Engineer: How does a binder grip a surface where positive and negative side chains sit close together, many of them on loops? That is the problem at this site on a bacterial (2Fe-2S)-binding protein.

The target is: MPKLTVQDIGTVDVESGTRLVTALKEHGGDPLHRCGGNARCTTCRVEFISGEPEKITQAEQDKLESQGNMGKFRLSCQCLVEDDMHVKVLMPFADSGLDDPGPKLEDQITPQAVWITK

The starting minibinder, 75 residues long, is: NHMTKSQILNEFSENANRLTKEMIASGVSPEIVRQFTKLASKHMDKLEANPREELYKKLLSEIRAFADYEIKKVQ

The two are predicted to dock like this:
């Protein structure tokens, strides 16, 4: 099973193919996901310390390019845990002062993933 | 009398998500769904910057009109 290390929180084993935002929410990182995990915001942003996937969804690329943010961070709602990863949650719900982290997340990547290599 | 910023952003997001699901279930092409996502994404940026209820209602009506039009075209 891939190991997910969340900076300043710990390391857990995660079933391969698990949505990264869901794994973070389950294991204490709990990022904001204001758009409900649909690549229409960037509140689920993470920094990869190691293990950044080479692939990216078209939706993630579209959002990051629209703001000039390609290469600065990734959207955890658009990543899968398929290998060992070390990530830092850049906008945790606990630090936000907000009353909820965002709408319900689906178990699968939404919108339907169209994978490209970045 | 006042929607909070959180309420505006959550409701817009939930509506955008529902409309996306409806378009997909109706057979709207993936490319059109991608264009809807880009529109809704720009609207989220506007609402994040200016979370007024009047703007929210306007932007919501725009994404509803987009989805309704595209659903009717494939039916």
């Amino acid at each position: 099973m891939p190991k997910l290390t969340v900076q300043d929180i710990g390391t857990v084993d995660v079933e391969s193919g698990t949505r990264l935002v869901t794994a973070l929410k389950e294991h204490g990182g709990d990022p904001l996901h204001r758009c409900g995990g649909n690549a229409r915001c960037t509140t689920c942003r993470v920094e990869f310390i190691s293990g950044e996937p080479e692939k990216i969804t078209q939706a993630e690329q579209d959002k990051l390019e629209s703001q000039g943010n390609m290469g600065k961070f990734r959207l955890s709602c658009q990543c899968l845990v398929e290998d060992d990863m070390h990530v830092k949650v850049l906008m945790p719900f606990a630090d936000s002062g907000l009353d909820d982290p965002g709408p319900k997340l689906e178990d699968q990547i939404t919108p339907q993933a169209v994978w490209i290599t970045k | 009398n006042h929607m909070t910023k959180s309420q505006i952003l959550n409701e817009f997001s939930e509506n955008a998500n529902r409309l996306t699901k409806e378009m997909i279930a109706s057979g709207v092409s993936p490319e059109i769904v991608r264009q809807f996502t880009k529109l809704a994404s720009k609207h989220m940026d506007k609402l994040e910057a200016n979370p007024r209820e009047e703007l929210y209602k306007k932007l919501l009506s725009e994404i509803r009109a987009f989805a309704d039009y595209e659903i009717k075209k494939v039916q």

Analyst: Every structure and outcome here comes from a structural model, so each is plausible but unmeasured. Each variant is compared with the template, the best design so far.

Engineer: Binder Thr4 sits in a loop, with no lasting target contact. Would you keep p.Thr4Ser or drop it?

Analyst: Drop it; predicted binding suffers greatly. The variant has no reliable placement on the target, which the contacts don't explain.

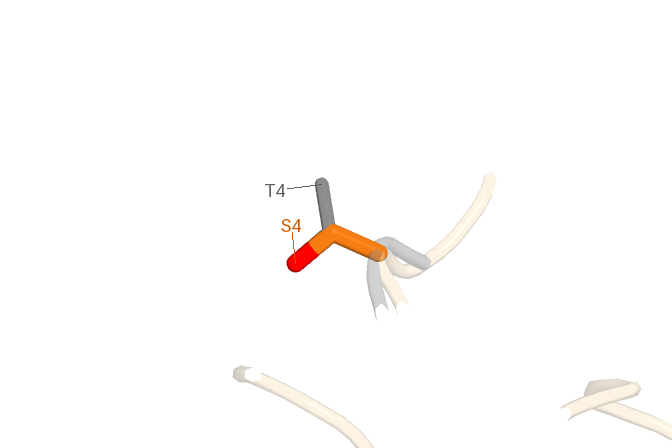
The p.Thr4Ser swap is overlaid on the template's pose, old side chain gray and new orange, with no target residue (blue in other close-ups) near enough to draw. Here and below, any dashes link polar atoms that lie close in one sampled model; a bond that most other predictions lack is treated as absent in the text.

Engineer: Binder Leu9, in helix 1, rests against target Arg34. Would p.Leu9Gln be an upgrade?

Analyst: No, a large predicted downgrade, with no convincing bound arrangement. Leucine may give the arginine's hydrocarbon stem a nonpolar support that glutamine cannot.

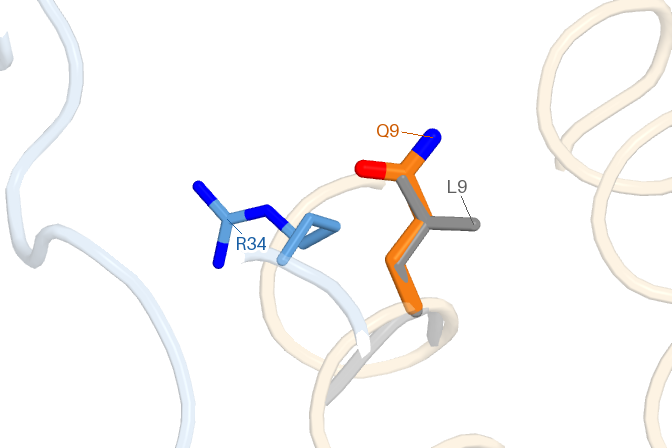
The p.Leu9Gln swap is overlaid on the template's pose beside target Arg34.

Engineer: Binder Thr20, in helix 1, has no consistent partner. Would p.Thr20Asp disrupt binding?

Analyst: No, it greatly enhances predicted binding. Asp20 forms a salt bridge with target Arg40, so an idle position probably now supplies a useful countercharge. Binder Ser13 loses its backbone hydrogen bond to that arginine, apparently an affordable price. This becomes the template.

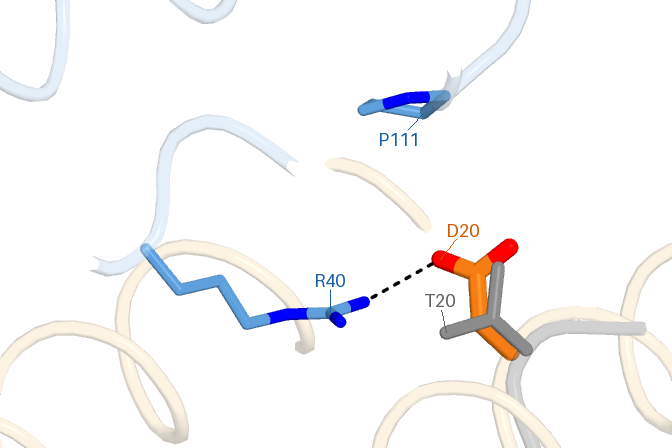
The p.Thr20Asp swap is shown with target Arg40 and Pro111.

Engineer: The binder's own Arg34, in helix 2, lies against target Gln58 and forms a salt bridge with Asp62. Keep or drop p.Arg34His?

Analyst: Drop it; modelled binding suffers badly. Histidine hydrogen-bonds to Asp62, but the salt bridge and Gln58 contact disappear. It probably lacks both the reach and the dependable charge of arginine.

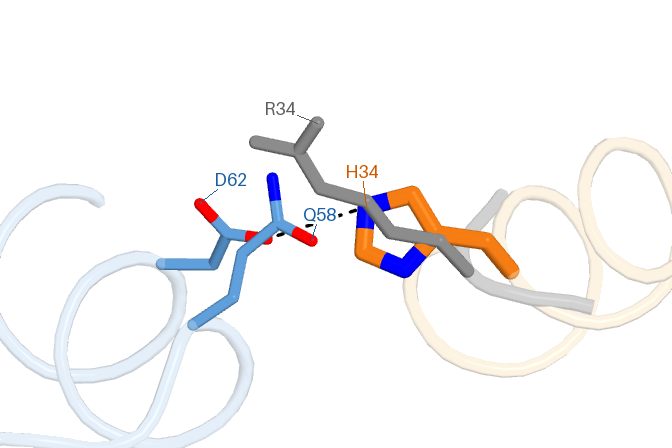
The p.Arg34His swap is shown with target Gln58 and Asp62.

Engineer: Binder Ser13, in helix 1, hydrogen-bonds to the backbone of target Arg34 and touches Cys35. Suppose someone swaps in p.Ser13Ile. Is that an upgrade?

Analyst: No, a steep computed downgrade, and the binder's placement becomes uncertain. Branched isoleucine is probably too bulky so close to the target loop.

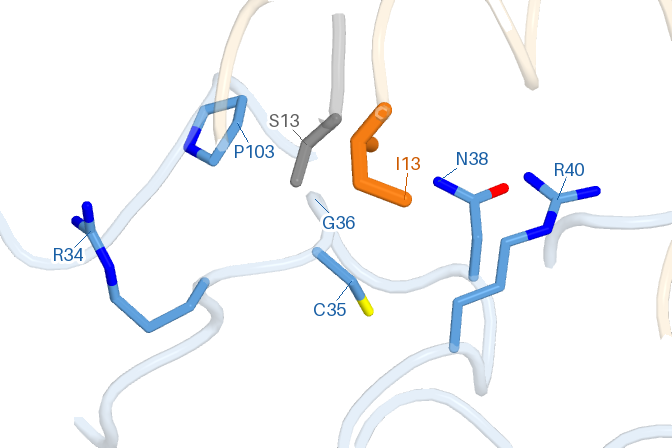
The p.Ser13Ile swap appears among target residues including Arg34, Cys35 and Arg40.

Engineer: Binder Asn10, in helix 1, hydrogen-bonds to target Arg34 and Asp100 and touches Pro103. Would changing it along with Ser13, in p.Asn10Ser+p.Ser13Ala, disrupt binding?

Analyst: Yes, predicted binding weakens. Ser10 keeps only the Arg34 bond, and Ala13 only the Cys35 contact. Binder Met44 also leaves target Arg34, while binder Thr37 gains a hydrogen bond to target Arg40. The lost bonds may explain the decline, but this pair can't tell us which swap matters.

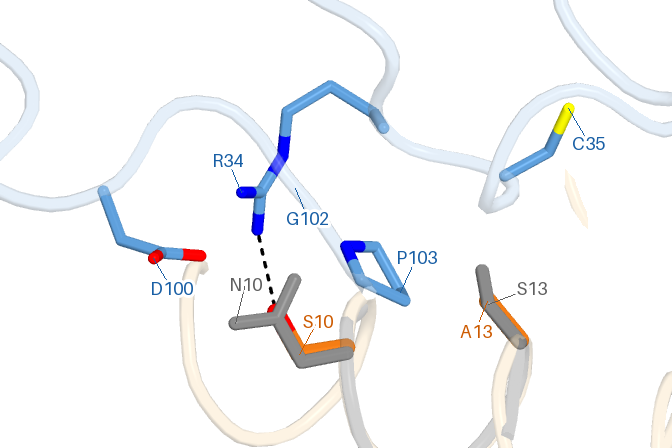
The p.Asn10Ser+p.Ser13Ala swaps appear with target Arg34, Cys35, Asp100 and Pro103.

Engineer: In helix 2, binder Arg34 holds target Gln58 and Asp62, while binder Glu48 only grazes target Arg34, Cys41 and Thr43. Would you keep p.Arg34Ser+p.Glu48Met?

Analyst: Drop it; binding is expected to suffer. Met48 settles against Thr43, and binder Ser6 gains a backbone hydrogen bond to target Arg34. However, Ser34 has no stable partner, and binder Lys38 leaves Asp62. Losing the arginine plausibly outweighs the gains, though neither swap is isolated.

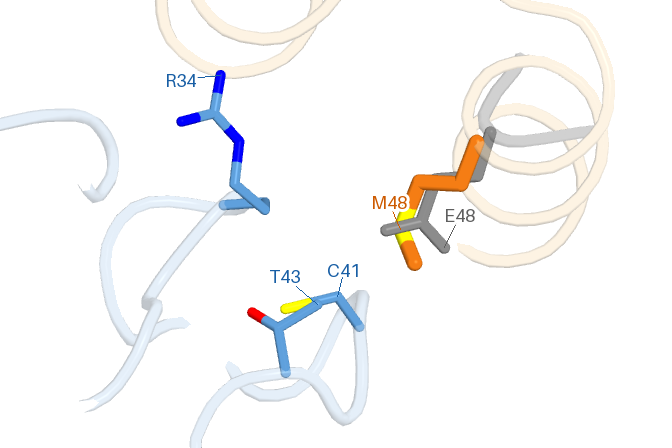
The p.Glu48Met swap is shown with target Arg34, Cys41 and Thr43.

Engineer: Binder Ala16, in helix 1, touches target Arg40. Would p.Ala16Ser be an upgrade?

Analyst: No, more of a wash in the predictions. Serine keeps that contact, and binder Thr37 gains a hydrogen bond to Arg40. Either small side chain seems to fit, and the template retains alanine.

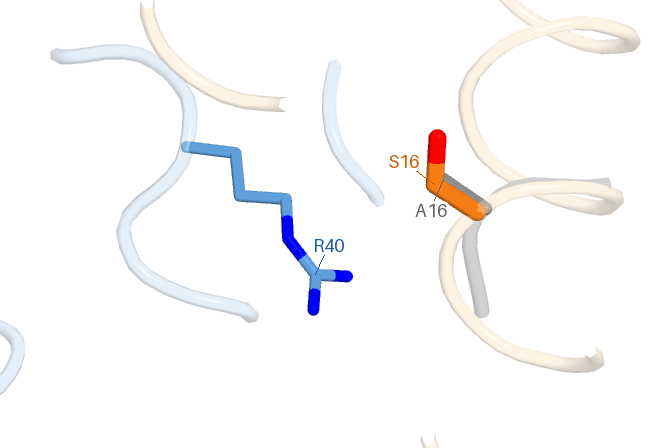
The p.Ala16Ser swap is shown beside target Arg40.

Engineer: Binder Leu9 supports target Arg34, and binder Arg34 engages target Gln58 and Asp62. Would p.Leu9Glu+p.Arg34Asn disrupt binding?

Analyst: Yes, predicted binding is severely disrupted. Glu9 makes a salt bridge with target Arg34, but Asn34 scarcely reaches Asp62. The new charge pair apparently cannot replace the old one plus leucine's packing, although each swap's share is unknown.

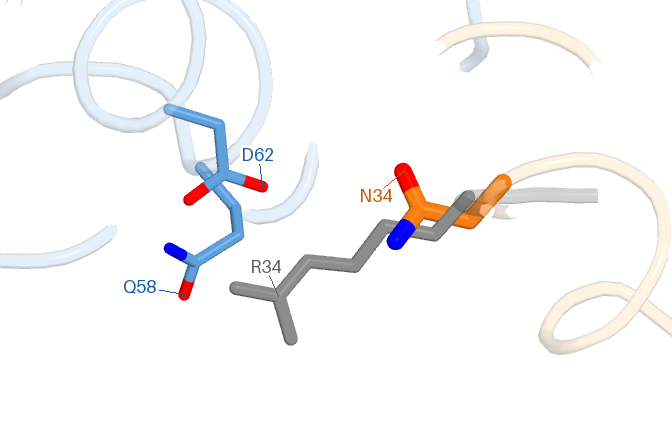
The p.Arg34Asn swap is shown with target Gln58 and Asp62.

Engineer: Binder Thr37, in helix 2, just brushes target Asn38 and Arg40, and binder Leu59, in helix 3, has no regular target contact. Keep or drop p.Thr37Ser+p.Leu59Ala?

Analyst: Keep it; modelled binding improves, and both swaps join Asp20 in the template. Ser37 hydrogen-bonds to Arg40, while Ala59 remains without a target partner. That bond may help, but threonine makes it in earlier variants with no net gain, so neither swap earns the credit alone.

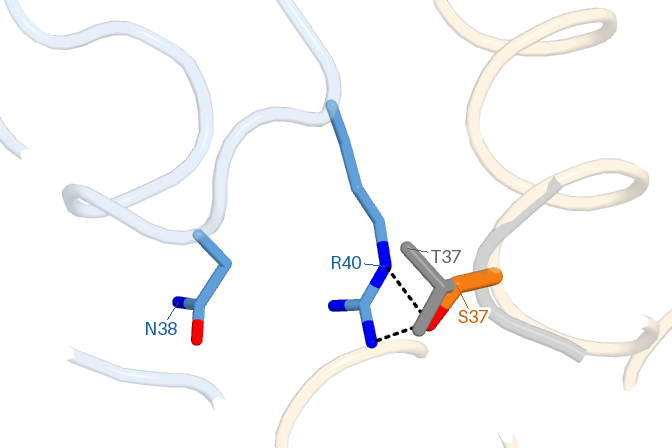
The p.Thr37Ser swap is shown with target Asn38 and Arg40.

Engineer: Suppose someone swaps in p.Arg34Val+p.Glu48Ser, replacing the binder arginine at target Gln58 and Asp62 and the glutamate skimming target Arg34, Cys41 and Thr43. An upgrade?

Analyst: No, a major predicted downgrade. Neither new residue holds a target contact, and binder Ser41 loses its backbone hydrogen bond to target Lys63. The missing salt bridge is again a likely cause, though Ser48 may contribute.

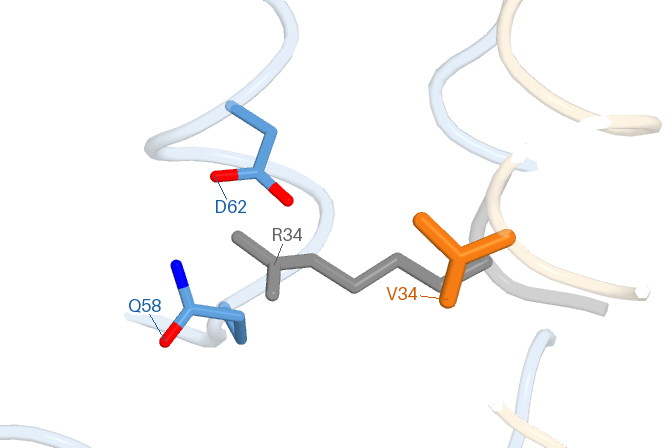
The p.Arg34Val swap is shown with target Gln58 and Asp62.

Engineer: Binder Asp45, in helix 2, forms a salt bridge with target Lys63 and a hydrogen bond with Gln67. Binder Asn10 still meets target Arg34, Asp100 and Pro103. Would p.Asn10Ser+p.Asp45Thr disrupt binding?

Analyst: Yes, computed binding falls. Ser10 again keeps only Arg34. Thr45 hydrogen-bonds to both Lys63 and Gln67 but carries no charge. Shorter reach at one position, lost charge pairing at the other, or both could be responsible.

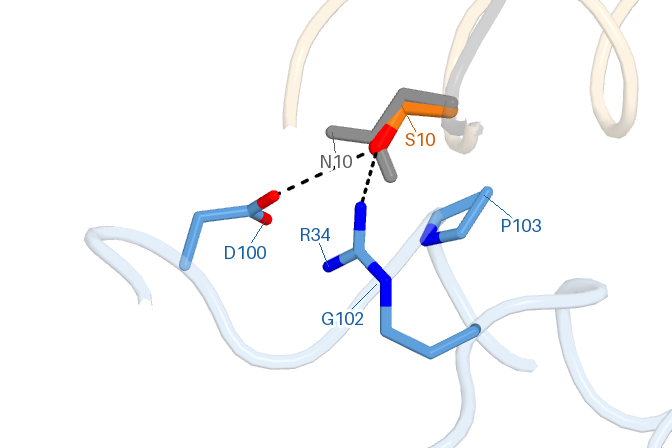
The p.Asn10Ser swap appears with target Arg34, Asp100, Gly102 and Pro103.

Engineer: Binder Ser13 still bonds to target Arg34's backbone and touches Cys35. Would you keep or drop p.Ser13Ala alone?

Analyst: Either way; predicted binding hardly shifts, and the template retains serine. Alanine keeps the Cys35 contact without the hydrogen bond. Given isoleucine's result, small size seems more important than the hydroxyl. This also points to p.Asn10Ser as the likelier liability in their earlier pairing, although the template differs.

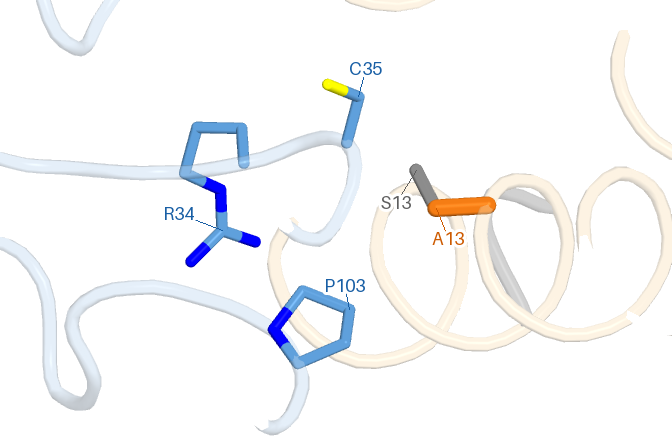
The p.Ser13Ala swap appears with target Arg34, Cys35 and Pro103.

Engineer: In helix 1, binder Ser6 hydrogen-bonds to target Asp99 and, through its backbone, to target Arg34. Binder Asp20 pairs with target Arg40. Would p.Ser6Lys+p.Asp20Tyr be an upgrade?

Analyst: No, a large modelled downgrade. Lys6 forms a salt bridge with Asp99 and touches target Asp100. Tyr20 lies against target Pro111 and bonds to the Gln112 backbone, and binder Met44 picks up target Cys35. Yet Arg40 loses both its salt bridge and its bond from binder Ser37. That probably outweighs the additions, though Lys6 isn't cleared.

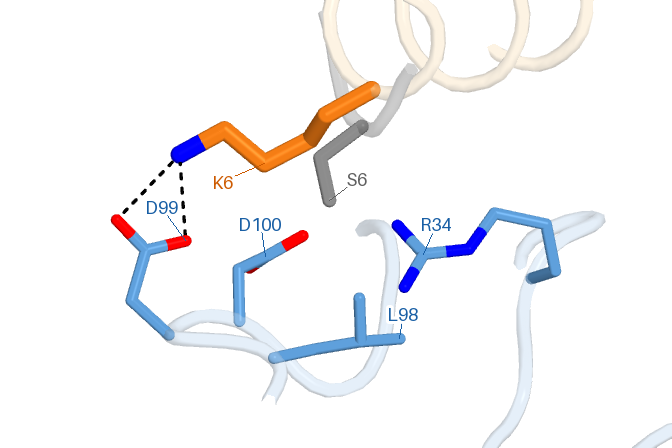
The p.Ser6Lys swap appears with target Arg34, Leu98, Asp99 and Asp100.

Engineer: Binder Ser41, in helix 2, sits against target Arg40 and hydrogen-bonds to Lys63 through both side chain and backbone. Would p.Ser41His disrupt binding?

Analyst: Yes, predicted binding drops sharply. Histidine touches both residues and bonds to target Ala39's backbone, while binder Lys5, Ala16 and Asn17 gain packing contacts. The side-chain bond to Lys63 is gone, however, and the ring may crowd a space suited to serine.

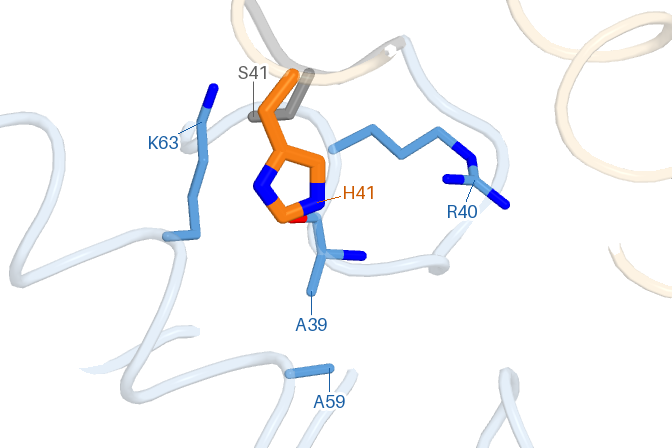
The p.Ser41His swap appears with target Ala39, Arg40, Ala59 and Lys63.

Engineer: Binder Asp45 holds target Lys63 and Gln67, while binder Glu48 lightly meets target Arg34, Cys41 and Thr43. Keep or drop p.Asp45Trp+p.Glu48Tyr?

Analyst: Drop it; expected binding suffers heavily. Trp45 lies against target Cys41, Thr43 and Met91 and bonds to the Cys41 backbone, while Tyr48 rests on target Arg34. Despite further gains elsewhere, position 45 abandons its old partners, and binder Arg34, Lys38 and Ser41 lose contacts with target Gln58, Asp62 and Lys63, respectively. Together, the aromatics may shift helix 2 away from the target's helical patch.

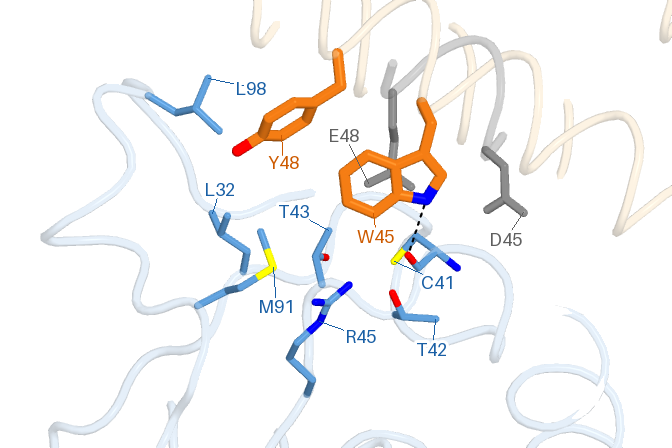
The p.Asp45Trp+p.Glu48Tyr swaps appear among target residues including Cys41, Thr43 and Met91.

Engineer: Which design comes out best overall?

Analyst: The one carrying p.Thr20Asp+p.Thr37Ser+p.Leu59Ala. It has a confidently modelled interface and is predicted to bind far better than the start.

Its sequence is: NHMTKSQILNEFSENANRLDKEMIASGVSPEIVRQFSKLASKHMDKLEANPREELYKKALSEIRAFADYEIKKVQ

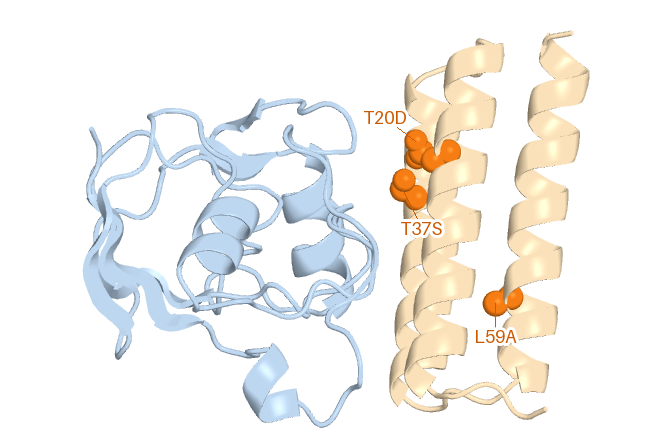
The whole final complex shows the target in pale blue and the binder in pale orange, with changed side chains as orange spheres.

Engineer: So what does this target want from a binder?

Analyst: The predictions favor well-placed countercharges. The clearest cases are binder Asp20 facing target Arg40 and a long, positive binder Arg34 facing target Asp62. Binder Asp45 at target Lys63 and Asn10 at target Arg34 and Asp100 also look worth keeping, though that evidence comes from paired swaps.

They also favor nonpolar leucine at binder position 9, serine or alanine at 13 and 16, and a small hydrogen-bonding serine at 41. Binder Ser37 and Ala59 are supported only as a pair. Avoid bulk at binder positions 13 and 41, and avoid trading salt bridges for aromatic packing, since extra contacts here can accompany much weaker predicted binding.